Reading a Minibinder Against Its Target, Step by Step

The target is an asparagine synthetase B family protein from Eubacteriales.

Target sequence: MDTFFLYSKKGKVDEALLSELTEKINHRGPDDTGLFVKDNVGFGFKRLSIIDLSHGHQPFSKKESTIIFNGEIYNHEELRDELIAKGHEFKTGSDTEVLLTSYLQYGKSAVKDFRGMFAFVIYDENTNTIFGARDHFGIKPLYYTENDEYIAFSSEYKALMPIVNEKNVDDKSLQNYLSFQYVPRYKTMMEGIKKVPNGTCFTIEDNQIRFEKYFDPRFQ

Starting binder, 94 residues: SRLSFKEIKIMIKYLRRDAFSDDLLEAAKGVKKYADLFKEENGEFASDEEREKVERILKLLEELISVLENEDADDEETREKIRKLLEEMLEVAR

This is the structural model for those sequences.
Amino acid sequence: MDTFFLYSKKGKVDEALLSELTEKINHRGPDDTGLFVKDNVGFGFKRLSIIDLSHGHQPFSKKESTIIFNGEIYNHEELRDELIAKGHEFKTGSDTEVLLTSYLQYGKSAVKDFRGMFAFVIYDENTNTIFGARDHFGIKPLYYTENDEYIAFSSEYKALMPIVNEKNVDDKSLQNYLSFQYVPRYKTMMEGIKKVPNGTCFTIEDNQIRFEKYFDPRFQ
Amino acid sequence: SRLSFKEIKIMIKYLRRDAFSDDLLEAAKGVKKYADLFKEENGEFASDEEREKVERILKLLEELISVLENEDADDEETREKIRKLLEEMLEVAR
Repeated sequence: MDTFFLYSKKGKVDEALLSELTEKINHRGPDDTGLFVKDNVGFGFKRLSIIDLSHGHQPFSKKESTIIFNGEIYNHEELRDELIAKGHEFKTGSDTEVLLTSYLQYGKSAVKDFRGMFAFVIYDENTNTIFGARDHFGIKPLYYTENDEYIAFSSEYKALMPIVNEKNVDDKSLQNYLSFQYVPRYKTMMEGIKKVPNGTCFTIEDNQIRFEKYFDPRFQ
Repeated sequence: SRLSFKEIKIMIKYLRRDAFSDDLLEAAKGVKKYADLFKEENGEFASDEEREKVERILKLLEELISVLENEDADDEETREKIRKLLEEMLEVAR
């Protein structure tokens, strides 16, 4: 399961570019893919369709908010029951809908109630903000990079390489970077691509990203 | 809320399924932190069988982390070590 998020600081997201960046996430075998583009925000989602059918289609939208999510929320049935009791309706059985609905109910504090392994990004049109988080113990990856034109997140660092080395990128230059297929495993930790720390959430407002720790696994 | 051996089993299945992803080291460290906390918080409530399994899983995770930190994961002998450790963890978790 692979996720890609693109935030443009300078205008609308180019759907063709988003599609191409999303397709560079390499799988063996048939893929299930999804795209969402609205204004300066784009989501890409790619999953090997044979193996993981339990999480429902992504990107997923509800009540003017859209999510991409990589992981599993173990307590999603308990959370669903609580959210139904508070008046929410569900159209799927997926933990993706539970995650997004929890955010709609509790805002960013919802992450404190999740038991799971996860990385997600939510576009909240109601507040015109981006909210995302990485799980308490960092079991699911979430990488990010930022340049003058974009803030981008992905479950795979190689999907971010075309963005890392470009400022004012034209389409031809970016397509040349997308032909690159190999990135050494440990070299990605060195430059331009960073990880969201475990137990950390973030927001994007007015082209500015801010991080906040919601959980310290040391309990000290 | 209380940490669960069932959740450790799910995490180990994930590590095995996505072995040799670029993030295996960090994921293994995360699972180890969860399992360490499980042992501390659930020692009185876990069965003897679960305690023994978690202790064995923790040792295998320590070995896996050491291999991932000190050896080249692109080396075929190292990849076989990683595969065997993950297979053993899955067997212990069953």

Every structure and every verdict below comes from computation; nobody has measured whether any of these designs binds.

1. Problem: The baseline is, for now, the starting binder. Take two residues on its helix 2 and make them both glutamine: Glu26Gln/Tyr34Gln. Would the binder be predicted to bind better or worse?
Solution: Worse, according to the prediction, so the baseline stays as it is. In the baseline, Glu26 forms salt bridges with the target's Arg134 and Lys195. Gln26 instead hydrogen-bonds to the backbone of the target's Phe137 and rests against Gly138. Residue 34 touches Phe137 before and after. The binder's Asp23 picks up salt bridges to Arg134 and Lys195, but Ile10 loses Tyr74 and Met11 loses Ile139. A likely reason is that glutamine carries no charge to offer two basic residues, though two mutations came together.

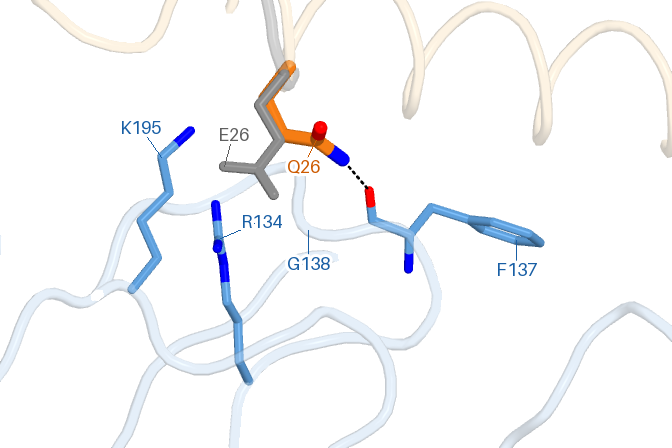
Glu26Gln beside the target's Arg134, Phe137, Gly138 and Lys195, with the old side chain gray, the new one orange and the target blue. These views use one predicted model apiece and draw its polar contacts as dashes; the description keeps to bonds found in a majority of the models.

2. Problem: Now try Phe38Tyr/Arg83Leu, one mutation on helix 2 and one on helix 4. How does this variant fare against the baseline in the predictions?
Solution: It is predicted to fare better, and both mutations are carried forward into a new baseline. Yet neither residue has a lasting contact with the target, before or after. The only listed change at the interface is a loss, that of Asp22 against the target's Tyr157. The contacts do not explain the gain.

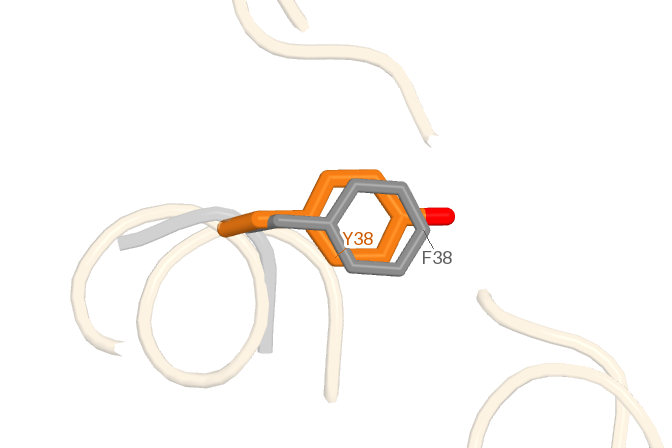
Phe38Tyr on helix 2, with no target residue close enough to be drawn.

3. Problem: Consider Ser4Glu/Tyr14Trp, with residue 4 in the opening loop and residue 14 on helix 1. Is the pair predicted to be tolerated without loss of affinity?
Solution: No, the model expects a large loss, and the baseline is kept. Tyr14 lies against the target's Met117, Ile139 and Lys140. Trp14 keeps Met117 and Lys140, drops Ile139, reaches Met1 and Gly71, and hydrogen-bonds to Glu72. Residue 4 merely sits near Arg115 in both versions. More contacts, then, but a poorer prediction. Perhaps the larger tryptophan fits this spot less comfortably; the contacts alone do not settle it.

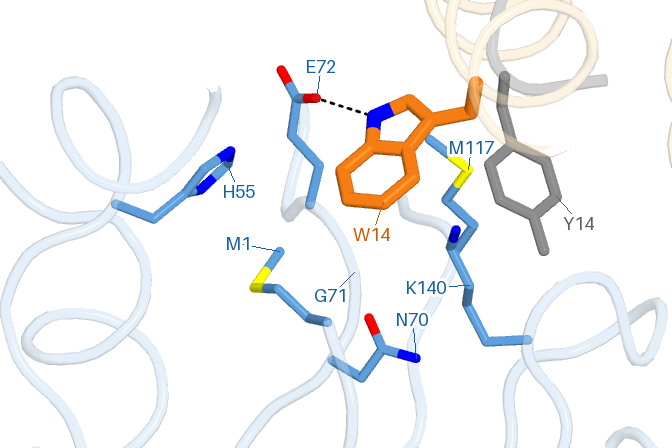
Tyr14Trp beside the target's Met1, His55, Asn70, Gly71, Glu72, Met117 and Lys140.

4. Problem: Stay on helix 1 and move to residue 10, with a second mutation in a distant loop: Ile10Phe/Ala73Tyr. Would the binder be predicted to bind better or worse?
Solution: Worse, in the model's view, and the baseline is unchanged. Ile10 rests against the target's Tyr74, and so does Phe10. Residue 73 has no lasting contact in either version. The contact list therefore gives no reason for the drop, though phenylalanine's extra bulk may play a part.

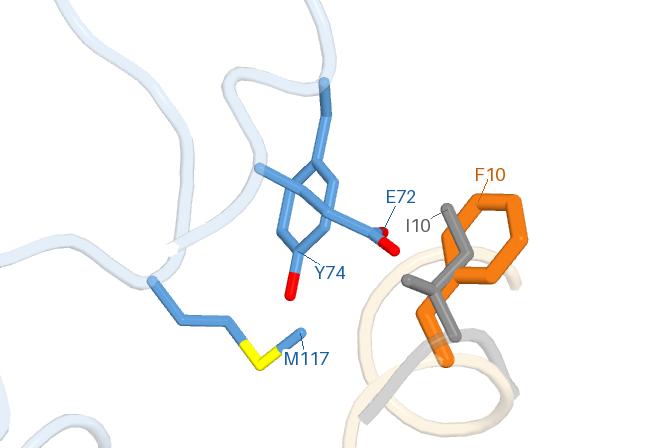
Ile10Phe beside the target's Glu72, Tyr74 and Met117.

5. Problem: What about Glu7Phe/Ser21Lys, the first on helix 1 and the second in the loop that follows it? How does this variant fare against the baseline in the predictions?
Solution: It is predicted to fare far worse, so neither mutation is kept. Glu7 touches the target's Tyr74 and makes a salt bridge with Arg115. Phe7 keeps Tyr74 and adds Gly116, but the salt bridge is gone. Residue 21 moves from the neighborhood of Arg185 to that of Glu156, without firm contact. Elsewhere Arg2 comes to rest on Arg115, and Asp23 loses its packing against Tyr143. The missing charge opposite Arg115 may be part of the cost.

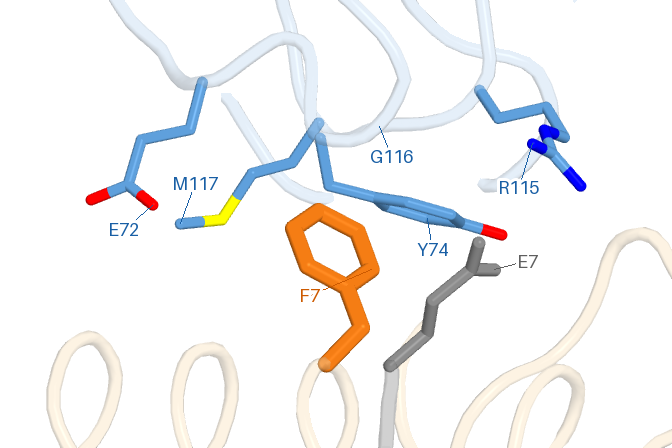
Glu7Phe beside the target's Glu72, Tyr74, Arg115, Gly116 and Met117.

6. Problem: Suppose the charge at residue 7 is kept and only the side chain shortened, with a helix 2 mutation alongside: Glu7Asp/Lys29Gln. Is this predicted to be tolerated without loss of affinity?
Solution: No, a large loss is predicted, and the baseline stands. Asp7 still touches the target's Tyr74 and still pairs with Arg115. Residue 29 has no lasting contact before or after, and Asp22 even gains Tyr157. On paper nothing is lost, so the contacts do not explain the result. Aspartate's shorter reach is one possible reason.

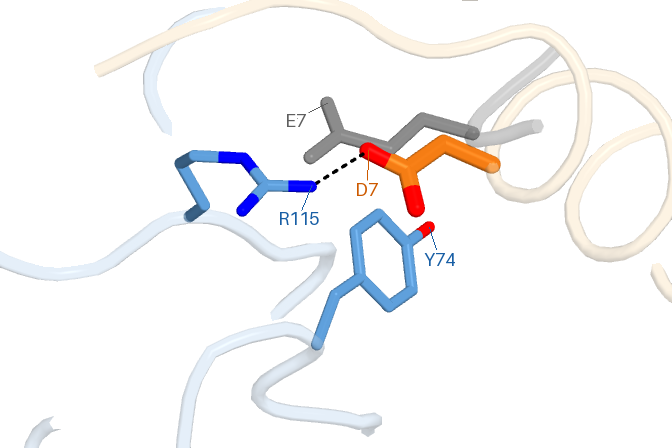
Glu7Asp beside the target's Tyr74 and Arg115.

7. Problem: Return to residue 26 with a smaller side chain, and change a loop residue too: Phe20Glu/Glu26Thr. Would the binder be predicted to bind better or worse?
Solution: Neither; the prediction puts it about level, and the baseline is retained. Glu26 gives up its salt bridges with the target's Arg134 and Lys195, and Thr26 leans on Pro141 instead. Phe20, which only sat near Arg185, becomes a glutamate with no lasting contact. The whole pose shifts. Asp23 loses Tyr143 and Tyr14 loses Lys140, while Leu3 reaches Phe137 and Arg17 forms a salt bridge with Glu72. Perhaps the new contacts offset the lost ones.

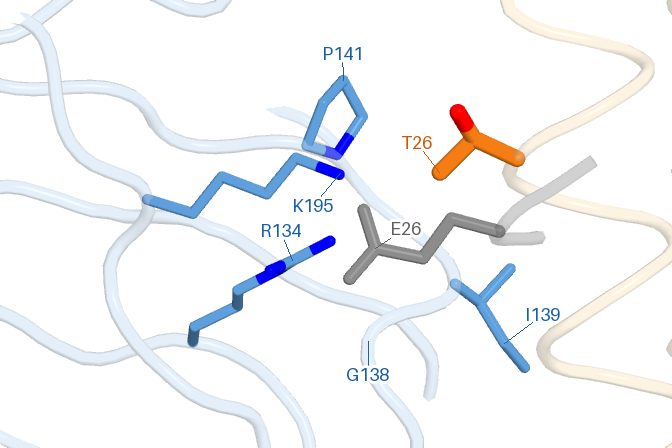
Glu26Thr beside the target's Arg134, Gly138, Ile139, Pro141 and Lys195.

8. Problem: Place an acid in the middle of helix 2 and make a small change in a loop: Val31Asp/Ala73Ser. How does the variant fare against the baseline in the predictions?
Solution: It is predicted to fare far worse, and the baseline remains. Val31 lies against the target's Ile139, while Ala73 has no lasting contact. For the variant, the model cannot settle on a trustworthy placement, so no new contacts can be read. A charged side chain facing a greasy isoleucine is a plausible cause.

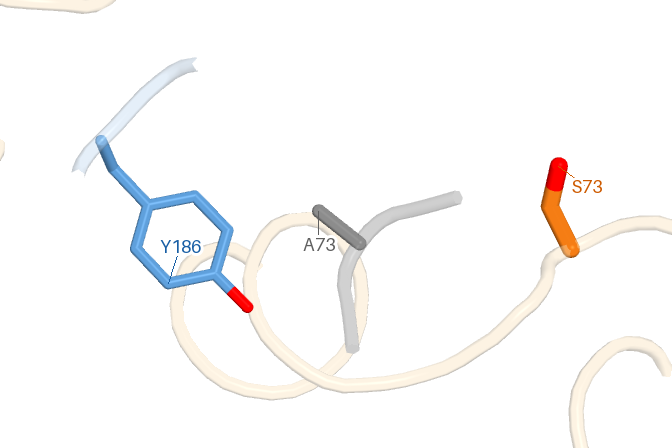
Ala73Ser near the target's Tyr186, with the variant laid onto the earlier design's pose.

9. Problem: Go back to the opening loop and put a large aromatic there, with a helix 2 mutation beside it: Leu3Trp/Lys29Gln. Is this predicted to be tolerated without loss of affinity?
Solution: Yes, and predicted affinity even improves, so both mutations enter the new baseline. Leu3 only hovers near the target's Arg115. Trp3 settles against Phe137 and Phe215. Residue 29 has no lasting contact either way. The gain plausibly comes from the broad aromatic surface meeting two aromatic residues, although the mutations were not tested apart.

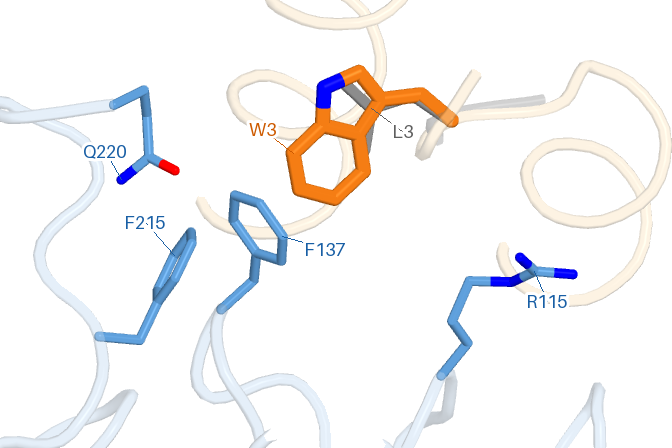
Leu3Trp beside the target's Arg115, Phe137, Phe215 and Gln220.

10. Problem: Remove a positive charge from helix 1 and a negative one from helix 2: Arg17Asn/Asp23Val. Would the binder be predicted to bind better or worse?
Solution: Worse, by the model's reckoning, and the baseline is untouched. Arg17 sits uneasily near the target's Lys140, a like charge, and Asn17 has no lasting contact. Asp23 does more: it touches Pro141 and Tyr143, hydrogen-bonds to Tyr143 and forms a salt bridge with Lys195. Val23 keeps only Pro141. Valine's side chain can form neither polar link, which probably contributes.

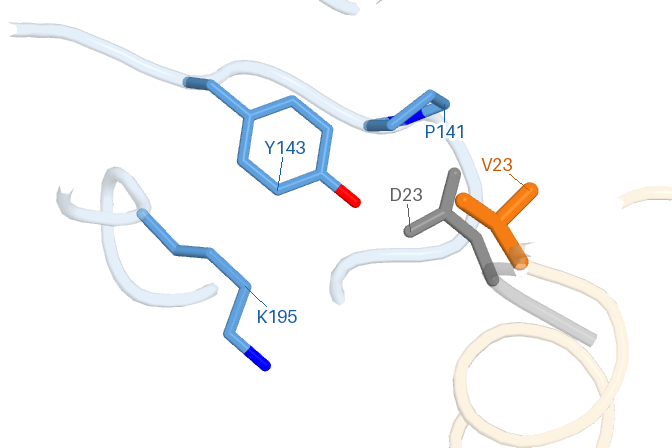
Asp23Val beside the target's Pro141, Tyr143 and Lys195.

11. Problem: Swap a loop arginine for tyrosine, and the helix 1 tyrosine for leucine: Arg2Tyr/Tyr14Leu. How does the variant fare against the baseline in the predictions?
Solution: It is predicted to fare far worse, and neither mutation is adopted. Arg2 loses its hydrogen bond to the target's Gln220, and at Tyr2 the backbone bonds to Arg115 instead. Tyr14 rests on Met117; Leu14 does too, and adds Glu72. Arg17 gains a salt bridge with Glu72 and Glu26 touches Lys195, while Lys33 loses Pro217. This exchange does not account for so large a drop.

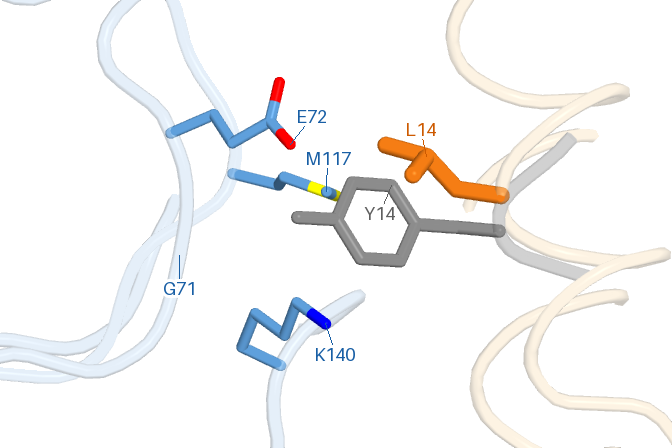
Tyr14Leu beside the target's Gly71, Glu72, Met117 and Lys140.

12. Problem: Fill the middle of helix 2 with two aromatics: Gly30Phe/Val31Phe. Is this predicted to be tolerated without loss of affinity?
Solution: No, the predicted loss is large, and the baseline holds. Gly30 sits close to the target's Phe137 and Ile139, and Val31 lies against Ile139. The model finds no reliable placement for the variant, so its contacts are unknown. Two bulky rings where a glycine and a valine fit closely may simply need more room than there is.

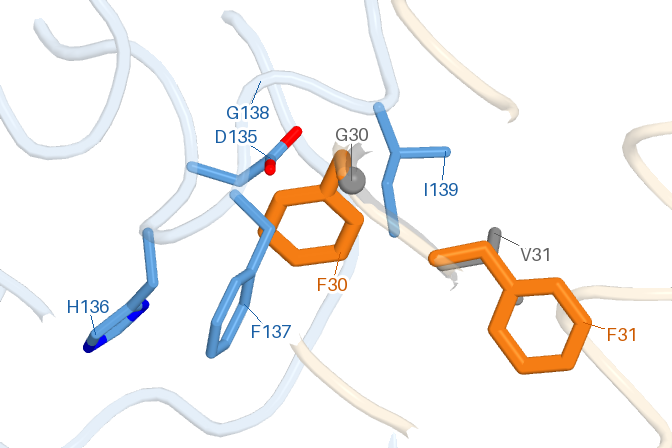
Gly30Phe/Val31Phe near the target's Asp135, His136, Phe137, Gly138 and Ile139, with the variant laid onto the earlier design's pose.

13. Problem: Reverse the charge at residue 7 and enlarge residue 30: Glu7Lys/Gly30Met. Would the binder be predicted to bind better or worse?
Solution: Far worse, the model suggests, and the baseline continues. Glu7 touches the target's Tyr74 and pairs with Arg115; Gly30 sits near Phe137 and Ile139. Again the variant has no dependable pose to read. Lysine would bring a positive charge toward Arg115, a likely source of repulsion, but the larger residue 30 could also be to blame.

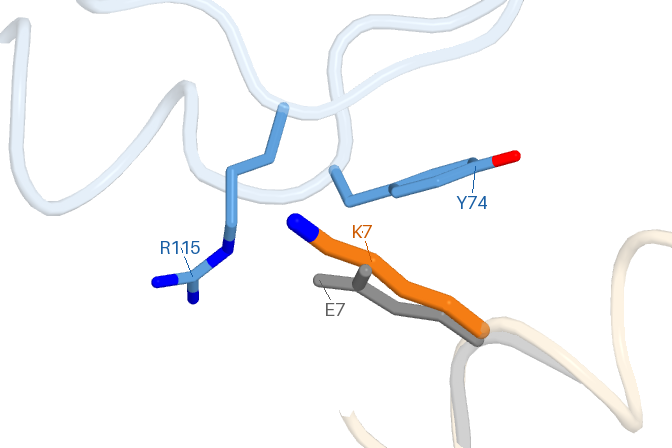
Glu7Lys near the target's Tyr74 and Arg115, with the variant laid onto the earlier design's pose.

14. Problem: Try a gentler change at residue 7, plus a loop mutation: Glu7Gln/Asp22Leu. How does the variant fare against the baseline in the predictions?
Solution: It is predicted to fare worse, and the baseline is kept. Gln7 still touches the target's Tyr74 but loses the salt bridge with Arg115. Asp22 makes a backbone hydrogen bond to Lys187 and lies against it; Leu22 has no lasting contact. The pose shifts, and Asp23 lets go of Pro141 and Tyr143. Lost polar and charged contacts probably contribute, though their shares cannot be separated.

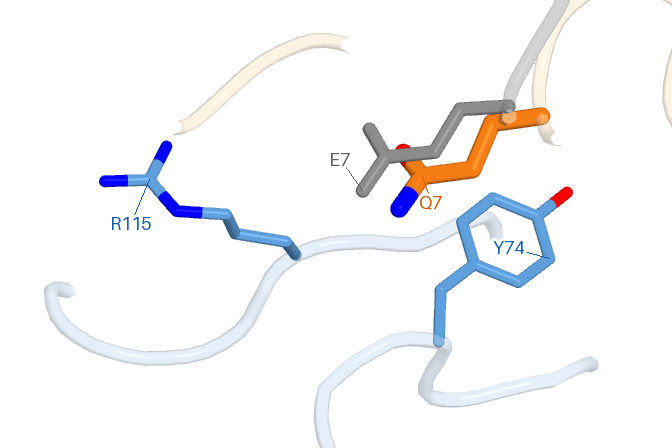
Glu7Gln beside the target's Tyr74 and Arg115.

15. Problem: Test residue 26 as glutamine again, now with a mutation on helix 3, away from the target: Glu26Gln/Glu69Asp. Is this predicted to be tolerated without loss of affinity?
Solution: No, some affinity is predicted to be lost, and the baseline stays. Glu26 has salt bridges with the target's Arg134 and Lys195. Gln26 reaches the same two residues, but through hydrogen bonds. Residue 69 has no lasting contact in either version. The likeliest reason is that an uncharged partner serves these two positive charges less well, in line with the first step.

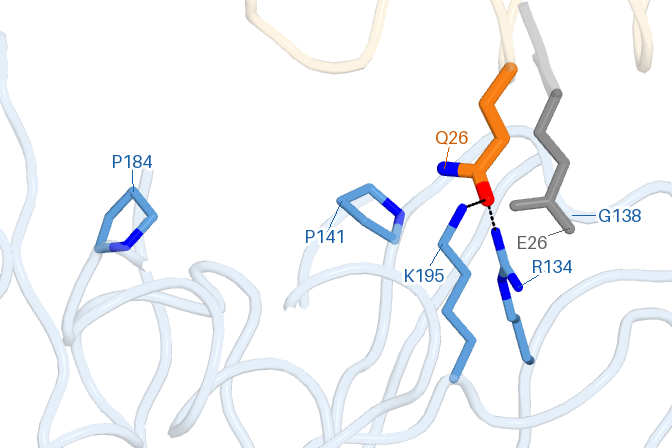
Glu26Gln beside the target's Arg134, Gly138, Pro141, Pro184 and Lys195.

16. Problem: Change two helix 1 residues that both face the target: Glu7Met/Tyr14Asn. Would the binder be predicted to bind better or worse?
Solution: Neither; it is predicted to be similar, and the baseline is not replaced. Met7 keeps the target's Tyr74 and gains Gly116, but loses the salt bridge with Arg115. Asn14 keeps Met117 and adds a hydrogen bond to Lys140. The pose shifts: Arg17 pairs with Glu72, while Met11 loses Tyr74 and Lys33 loses Pro217. The new polar contacts may make up for the lost ones.

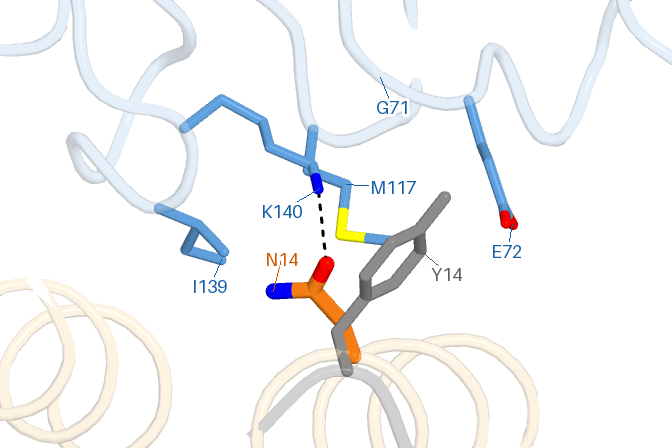
Tyr14Asn beside the target's Gly71, Glu72, Met117, Ile139 and Lys140.

17. Problem: Make a greasy helix 1 residue polar and a helix 2 tyrosine greasy: Met11Ser/Tyr34Met. How does the variant fare against the baseline in the predictions?
Solution: It is predicted to fare better, and both mutations become part of the baseline. Met11 lies against the target's Tyr74 and Ile139; Ser11 hydrogen-bonds to Tyr74. Residue 34 stays against Phe137. With a shift in pose, Trp3 adds Arg115 and His136, and Tyr14 adds Tyr74. Asp23 loses Tyr143 and Ala27 loses Ile139. The wider reach of Trp3 may help, but the two mutations cannot be told apart.

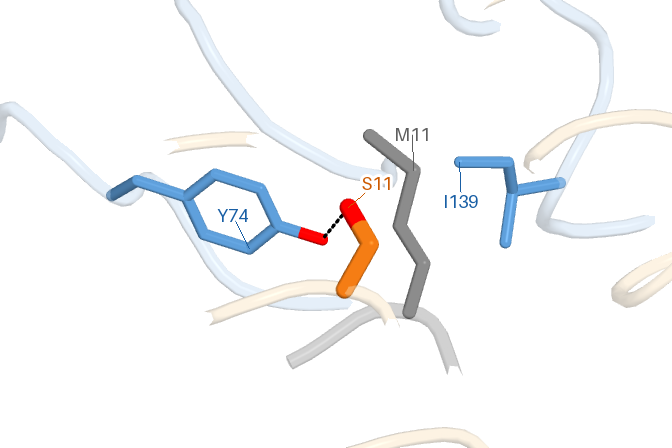
Met11Ser beside the target's Tyr74 and Ile139.

18. Problem: Finally, make one residue on each of the two contacting helices polar: Ile10Ser/Leu37Lys. Is this predicted to be tolerated without loss of affinity?
Solution: No, affinity is predicted to fall, and the baseline is unchanged. Ser10 still touches the target's Tyr74. Leu37 lies against Phe137 and Pro217, and Lys37 keeps only Phe137. Tyr14 loses Glu72 and Tyr74, and Asp18 loses its salt bridge with Lys140. A charged lysine probably suits this greasy patch less well than leucine.

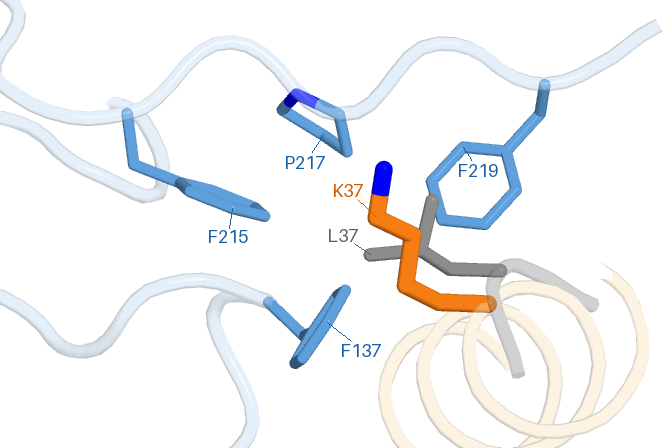
Leu37Lys beside the target's Phe137, Phe215, Pro217 and Phe219.

The best design overall is therefore the baseline set at step 17. It carries Leu3Trp, Met11Ser, Lys29Gln, Tyr34Met, Phe38Tyr and Arg83Leu, and is predicted to bind far better than the starting binder.

Final binder: SRWSFKEIKISIKYLRRDAFSDDLLEAAQGVKKMADLYKEENGEFASDEEREKVERILKLLEELISVLENEDADDEETREKILKLLEEMLEVAR

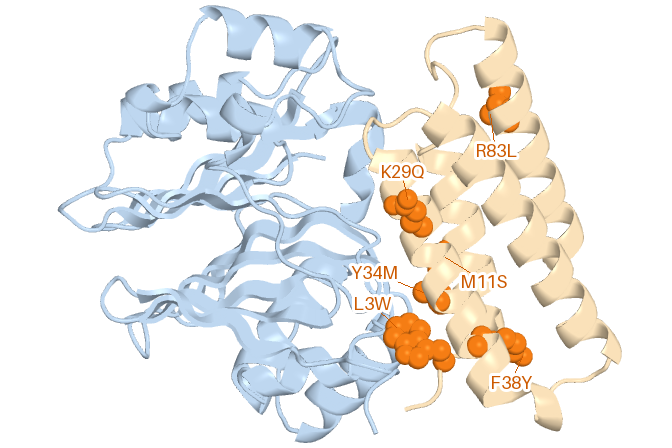
The whole final complex, with the target pale blue, the binder pale orange and the side chains that differ from the start shown as orange spheres.

What does this target want from a binder? The predictions favor acids opposite its basic residues. Glu7 faces Arg115, and phenylalanine, aspartate, lysine and glutamine there all come out worse, each with a partner mutation; methionine, paired with Tyr14Asn, holds level. Glu26 faces Arg134 and Lys195. Glutamine is worse there twice, while threonine holds level in a shifted pose, so the acid is favored but not proven essential. Asp23 also looks worth keeping, on the evidence of one paired test.

The predictions also favor greasy or aromatic side chains around the target's Phe137: tryptophan at 3, methionine at 34 and leucine at 37. Near Ile139, helix 2 seems to want a glycine at 30 and a valine at 31, since every variant with larger residues or an acid there fares far worse. Against Tyr74, isoleucine at 10 is preferred to phenylalanine or serine, and serine at 11 is part of a favorable pair. At 14, tyrosine is the safe choice: the variants with tryptophan or leucine fall far behind, and the one with asparagine only keeps pace.

What to avoid, then, is removing or reversing the acids, crowding the middle of helix 2, or putting charge into its greasy face. Most mutations were tested in pairs, so these preferences are tentative. And as Phe38Tyr/Arg83Leu shows, a predicted gain can arise where no contact explains it.